Substitutions in a minibinder against a restriction endonuclease

The target was a restriction endonuclease from Pseudomonadota.

Target sequence: MSSKKNSIYERWDIEPEVISDLIDDNPSLRGMVLGYVAEKKFHDMYLEHPDITEATKDDDHDRLKKGDRRITYKNHELLVEVKSLQTKTCKQLDDGTWVGKSQVDGSDKRVIKFKDGSELATTLLLKGEFDLLAVNCFAFGDTWKFAFAKNSDLPTSNFRKYTEEQRNQLIASLVEVKWPPEAPFTDDPYQLLDEMIKEQEDEQTVDVLDITS

Starting binder sequence: SDDDADDLFQELNERAMDKGVDLSRFLNDDDGFDDDDDDDDSSSSEARVLRMINKFMSLLGSMSTSSKNSKELYERAERLEDEIIDEMLKQARR

The predicted pose of the binder on its target:
């Protein structure tokens, strides 16, 4: 217990209430701190699983720039994109179900070259660019919980400024999330991870069979 | 419509990102304290931008509920979008 004797409270000669007040009173700071708390909650709730043998920490932004998580699950490397709900879109329906929207895009614009040769500067993420979306659903009643969906099951963009070819390759910027989760979302990420691994193995098996036929 | 509201949000987000501003920092916080009353003595320019963004999100919410005034709401949201971008530019240059 005494591994660290000089907490920030001791070093700064302040009481915990002062830190709490500073966080509460400063929206930008509050959002930043909440982001770190969410990352720790996600790690503690899901990444300490025995079948996860490696998980990249998200405090190094030289390679993982936008907070991407790379995990090794049952000897398969998978990319997890972690997003939050837009709090102002969250509401509880009469039947007790929560609904809100998650902004599922990157923190910077980048130029994407599409199959038809067109180029577009966009914040949107591509189909197939990551494997699993994890949405922090704390805003649904102030309890720590996450909803998960495969990239392949997420809606594509409807943004009118993009062409149909571009939209079909891009994940929607806003995705509706409910609690309890409804398809394509679930609260069981390991079922989705197992499905993705199985699909990859089945595709390899089909490819081998096609060669021999 | 909900598609129109999402369209306007993405437009604002792209314009904010062109100015180096990540809207998710303002929208993922569950503070809930917004004061729509007169707050002409705002002590924080970040708080002023946040209030404008919250008003924008309220307009988008109104558009998502079927309304006869959806074109007027859309135009109001477009004007507020411009005002938000202008306010962000003022803060960046100060």
């Amino acid at each position: 217990m005494s591994s660290k004797k000089n907490s920030i409270y001791e070093r700064w000669d302040i009481e915990p209430e002062v830190i709490s007040d500073l966080i509460d009173d400063n929206p930008s700071l509050r959002g930043m701190v909440l982001g770190y708390v969410a990352e720790k909650k996600f790690h503690d709730m899901y990444l300490e699983h025995p079948d996860i043998t490696e998980a990249t920490k998200d405090d190094d932004h030289d390679r993982l720039k936008k907070g991407d998580r790379r995990i090794t699950y049952k000897n398969h490397e998978l990319l997890v994109e972690v997003k939050s709900l837009q709090t102002k879109t969250c509401k509880q329906l009469d039947d007790g179900t929560w609904v809100g929207k998650s902004q599922v895009d990157g923190s910077d614009k980048r130029v994407i070259k599409f199959k038809d040769g067109s180029e577009l500067a966009t914040t949107l993420l591509l189909k197939g660019e990551f494997d699993l979306l994890a949405v922090n659903c704390f805003a649904f009643g102030d309890t720590w919980k996450f909803a998960f969906a495969k990239n392949s099951d997420l809606p594509t963009s409807n943004f009118r400024k993009y062409t149909e070819e571009q939209r079909n390759q891009l994940i929607a910027s806003l995705v509706e999330v409910k609690w309890p989760p409804e398809a394509p979302f679930t609260d069981d990420p390991y079922q989705l991870l197992d499905e993705m691994i199985k699909e990859q193995e089945d595709e390899q098996t089909v490819d081998v069979l096609d060669i021999t036929s | 419509s909900d598609d129109d509201a999402d369209d306007l949000f993405q437009e604002l987000n792209e314009r904010a990102m062109d100015k180096g501003v990540d809207l998710s920092r303002f929208l993922n916080d569950d503070d809930g304290f917004d004061d729509d009353d007169d707050d002409d003595d705002s002590s924080s320019s970040e708080a002023r931008v946040l209030r404008m963004i919250n008003k924008f999100m309220s307009l988008l919410g109104s558009m998502s509920t079927s309304s006869k005034n959806s074109k007027e709401l859309y135009e109001r949201a477009e004007r507020l979008e411009d005002e938000i971008i202008d306010e962000m530019l003022k803060q960046a240059r100060r």

All structures and binding changes described here were computed, and none was measured.

Substituting D to N at binder position 22 seemed to help predicted binding. In this loop, D22 had only grazed target S107, whereas N22 hydrogen-bonded to its backbone. An amide can donate a hydrogen bond where a carboxylate cannot, which may explain the gain, although the binder also shifted and its D6 lost a salt bridge to target K101. This variant became the running best.

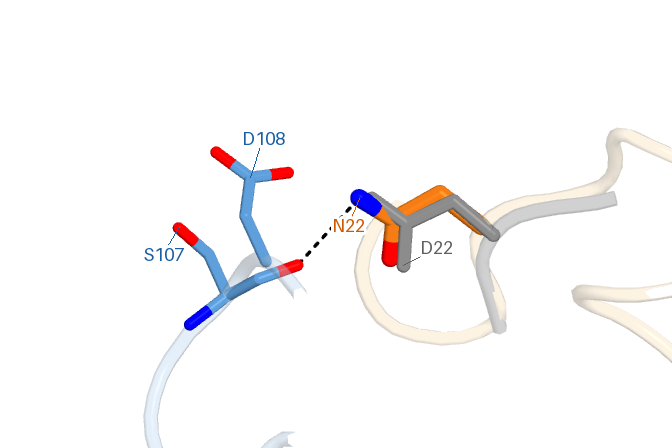
D to N at position 22 beside target S107 and D108, with the old binder laid onto the new pose (old side chain gray, new one orange, target residues blue). Throughout, dashed lines are the polar contacts of just the one model drawn; the description keeps to bonds found in a majority of the models.

For D to N at position 6 with D to L at position 31, the computed verdict was reduced binding. In the first helix, N6 kept hydrogen bonds to target S173 and L174 but lost those to N158. In the loop, L31 gave up a salt bridge to target R30 and packing against L34. Either lost carboxylate could have been responsible, and neither substitution was kept.

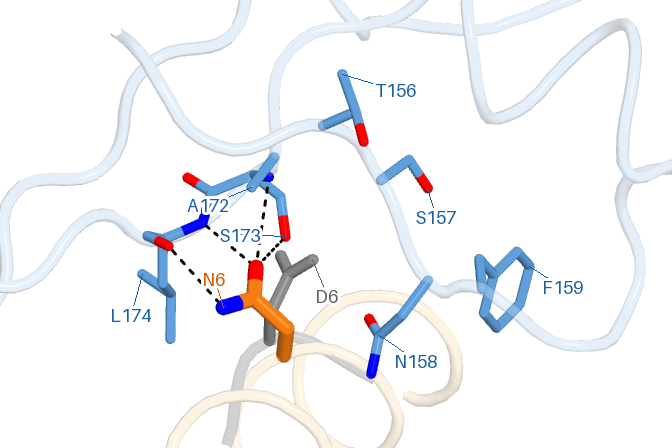
D to N at position 6, with target N158, S173 and L174.

Combining D to P at position 6 with D to V at position 30 made essentially no difference to modelled complex formation. P6 lost the hydrogen bonds to target N158 but lay against A172 and L174, while V30 lost a salt bridge to target R30. New contacts from binder D3 to target K101 and N158 may have compensated. The running best was unchanged.

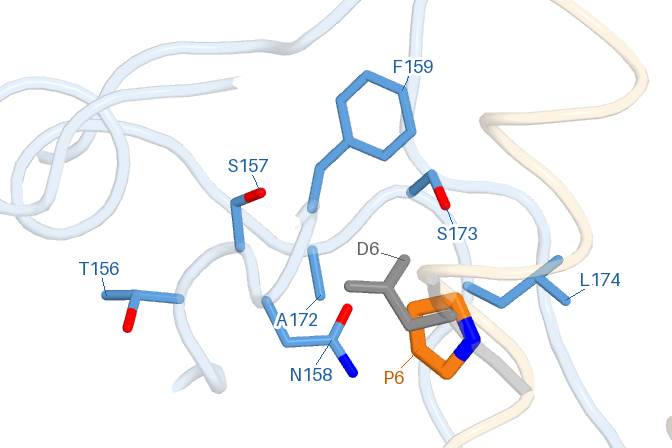
D to P at position 6, with target N158, A172 and L174.

It seemed that E to D at position 11 left predicted affinity lower. Both side chains, on the first helix, packed against target F159 and paired with K161. The pose moved, however, and binder D6 lost its bond to the backbone of target N158, perhaps the price of keeping those contacts with a shorter side chain. E11 was retained.

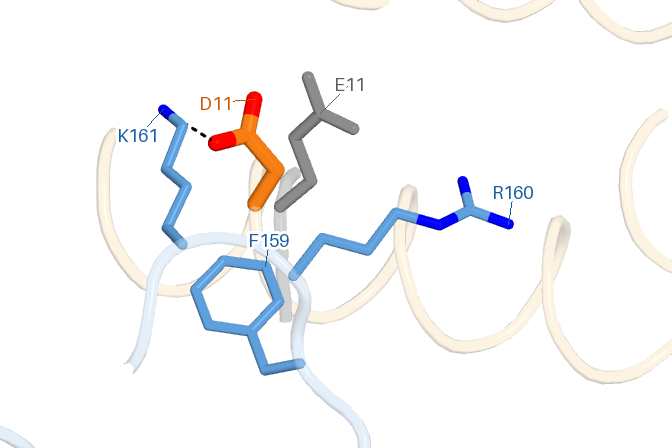
E to D at position 11, with target F159, R160 and K161.

When the binder carried D to Q at position 30 and N to Q at position 54, its affinity was predicted to fall. Q30 exchanged the salt bridge to target R30 for contacts with L34 and T87, while Q54, in the second helix, rested on target K88 as N54 had. The binder also moved. Since an earlier variant had tolerated losing that bridge, charge alone was a doubtful explanation. Both substitutions were dropped.

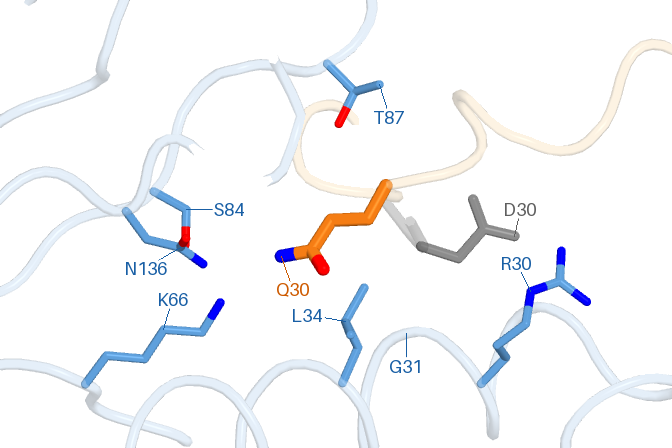
D to Q at position 30, with target R30, L34 and T87.

The variant with D to V at position 7 was predicted to be a severely impaired binder. From the first helix, D7 had held target R160 through a salt bridge, packing and a hydrogen bond to its backbone. V7 kept only the packing against target F159, and the pose changed. Valine can replace neither polar interaction, which probably accounted for the loss. D7 stayed.

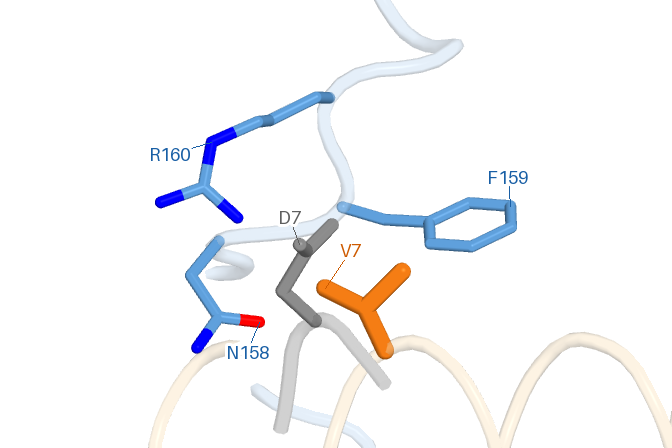
D to V at position 7, with target N158, F159 and R160.

Pairing D to E at position 7 with E to D at position 11 appeared to hurt modelled binding. Both residues kept their contacts along target F159 to K161, although binder D3 and D6 lost contacts with target N158. D11 had already been unfavorable alone and was the likelier cause. The pair was not carried forward.

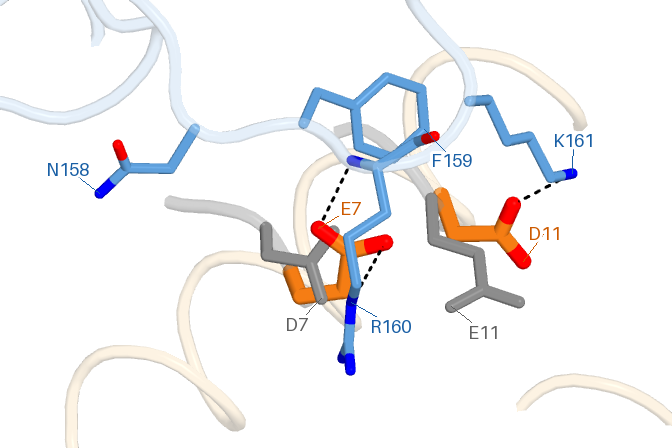
D to E at position 7 and E to D at position 11, with target N158 to K161.

On N to T at position 22 with F to Y at position 33, the predicted verdict was roughly unchanged binding. T22 lost the hydrogen bond to target S107, while either aromatic ring at loop position 33 leaned on target R30. The S107 bond thus looked dispensable, and the earlier gain at position 22 may have owed something to removing a charge near target D108. The running best stood.

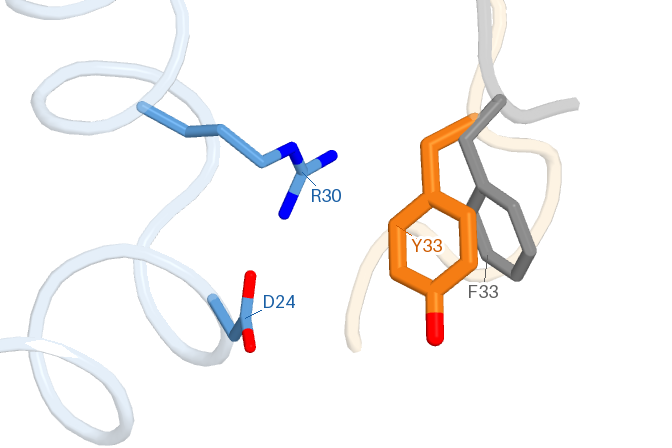
F to Y at position 33, with target D24 and R30.

For Q to H at position 10 with N to R at position 13, the computed consequence for complex formation was a gain. H10 kept the packing against target L124 and F159 and the hydrogen bond to Y162, lost the bond to S173, and added packing against Y162. N13 had merely brushed the target, but the longer, cationic R13 formed a salt bridge with target D105 and hydrogen bonds to the backbone of G106 and S107. Both first-helix changes plausibly suited their surroundings, and their effects were not separated. This variant, which retained N22, became the running best.

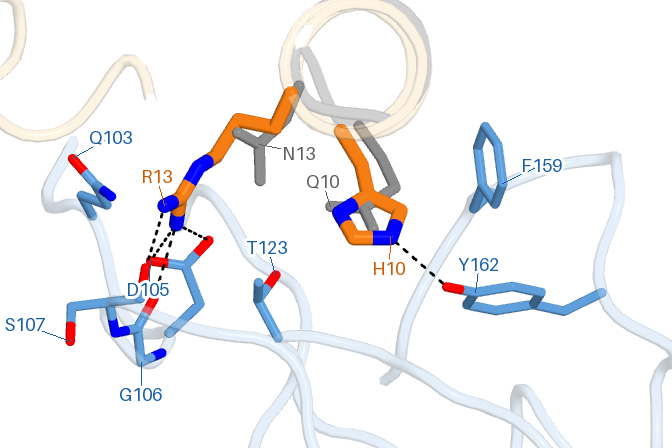
Q to H at position 10 and N to R at position 13, with target D105, G106, S107, F159 and Y162.

It appeared that G to Q at position 32 left expected affinity about where it was. The new loop side chain packed against target T87, which glycine had hardly reached, but binder S64 lost a hydrogen bond to target E176, possibly an even exchange. G32 was kept.

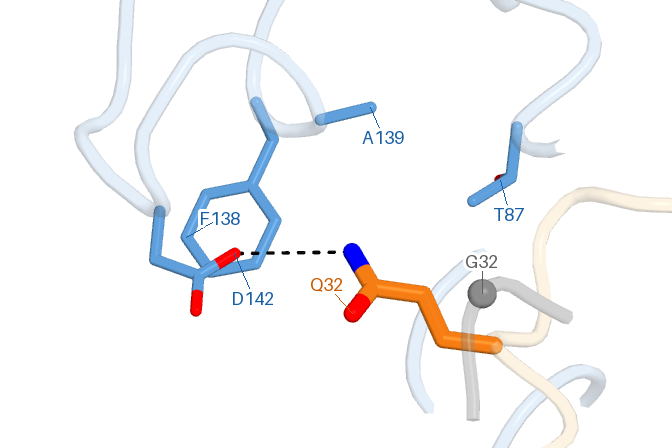
G to Q at position 32, with target T87, F138, A139 and D142.

With D to A at position 3, the binder's affinity was predicted to hold steady. Near the start of the first helix, alanine lay against target N158 as aspartate had, suggesting that the charge contributed little. The substitution was not adopted.

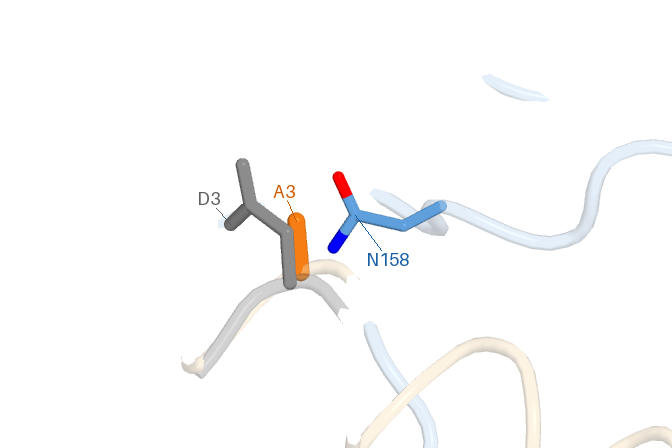
D to A at position 3, with target N158.

The variant with V to I at position 49 and G to Q at position 61 was modelled as a much poorer binder. Both sites lay in the second helix. Position 49 made no lasting target contact with either residue, while Q61, like G61, only skimmed target T89 and K91. These contacts did not explain the loss, but the pose shifted and binder D6 lost its hydrogen bonds to target N158. The variant was discarded.

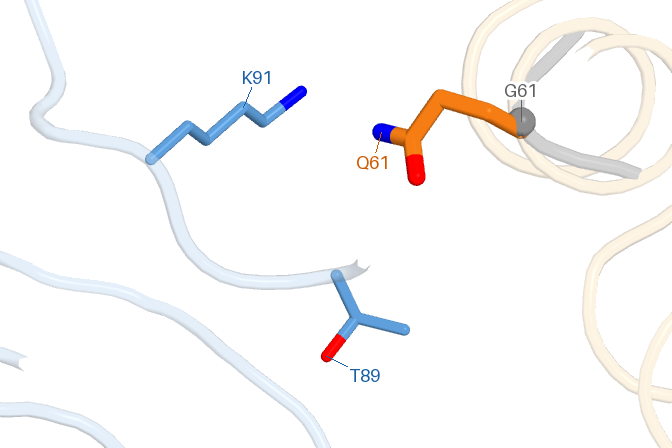
G to Q at position 61, with target T89 and K91 and the old binder laid onto the new pose.

Together, S to E at position 24 and G to Q at position 61 seemed to hurt predicted binding greatly. Loop residue 24 swapped a faint contact with target S107 for one with Q103, and Q61 made only glancing contacts. The binder again moved, and its D6 lost the same bonds, casting suspicion on the shared Q61. Neither substitution was retained.

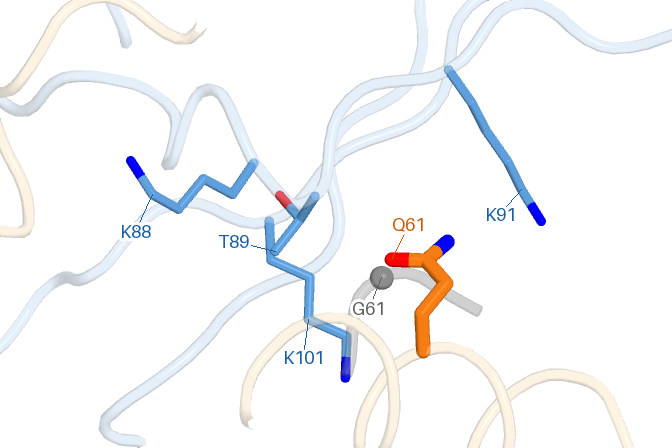
G to Q at position 61, with target K88, T89, K91 and K101.

The computed verdict on D to E at position 7 with S to E at position 24 was little change in binding. E7 preserved the salt bridge to target R160, though not the bond to its backbone, and E24 scarcely met target Q103. This suggested that either acid could serve at position 7 and that E24 had not driven the preceding loss. The running best remained in place.

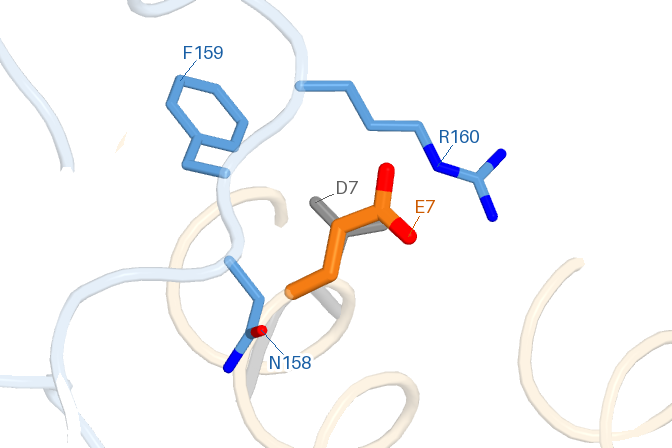
D to E at position 7, with target N158, F159 and R160.

For G to Q at position 61 alone, the predicted consequence for complex formation was a large loss. G61 had sat lightly against target T89, K91 and K101, whereas Q61 found no stable partner. The pose shifted, binder A5 left target K101, and binder D6 lost its hydrogen bonds to target N158. Glycine probably allowed a close approach that a bulky side chain disturbed, and it was kept.

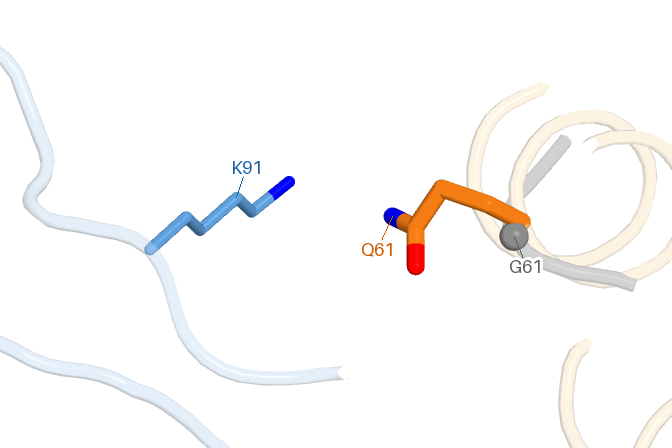
G to Q at position 61, with target K91 and the old binder laid onto the new pose.

It seemed that G to Q at both positions 32 and 61 left modelled affinity far lower. Q32 only grazed target P27, Q61 only grazed target K88 and T89, and binder A5 and D6 lost the same contacts as before. Given the effect of each substitution alone, Q61 was the probable cause. The variant was set aside.

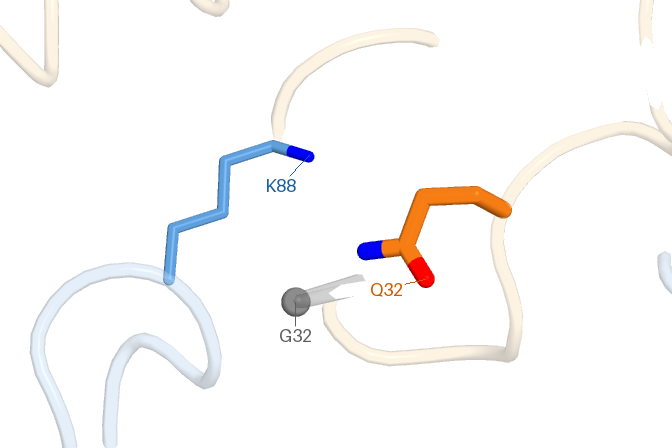
G to Q at position 32, with target K88 and the old binder laid onto the new pose.

The best design overall carried D to N at position 22, Q to H at position 10 and N to R at position 13. It was predicted to bind far better than the starting design, and its interface was modelled with confidence.

Final binder sequence: SDDDADDLFHELRERAMDKGVNLSRFLNDDDGFDDDDDDDDSSSSEARVLRMINKFMSLLGSMSTSSKNSKELYERAERLEDEIIDEMLKQARR

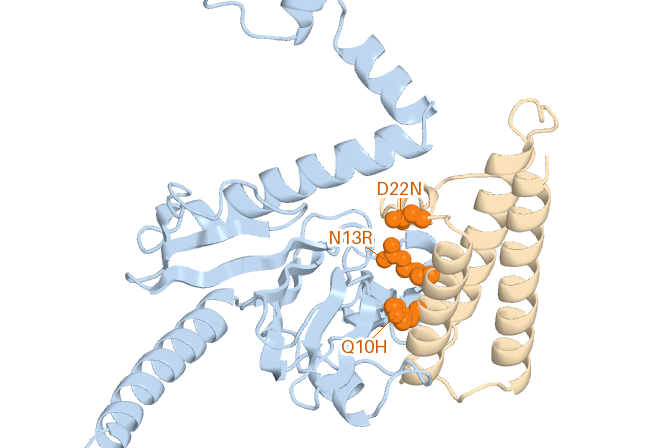
The final complex, with the target pale blue, the binder pale orange and the side chains that differ from the start as orange spheres.

The predictions favored a binder whose first helix carried most of the interface. That helix offered acids to the target's basic residues, with D or E at position 7 for R160, and E14 and D18 for K109. Binder D6 hydrogen-bonded to target N158, S173 and L174, and most poorer variants lost some of its bonding to N158. The favored pair at positions 10 and 13 was a hydrogen-bonding ring against target F159 and Y162 and a long cation reaching target D105. In the loop, a neutral polar residue suited position 22, while D30 and D31 paired with target R30. Binder F9, M57 and L60 supplied hydrophobic packing around target L174, although they, like E14 and D18, were never varied. The predictions argued against shortening E11 and, most strongly, against replacing the acid at position 7 with valine or the glycine at position 61 with glutamine.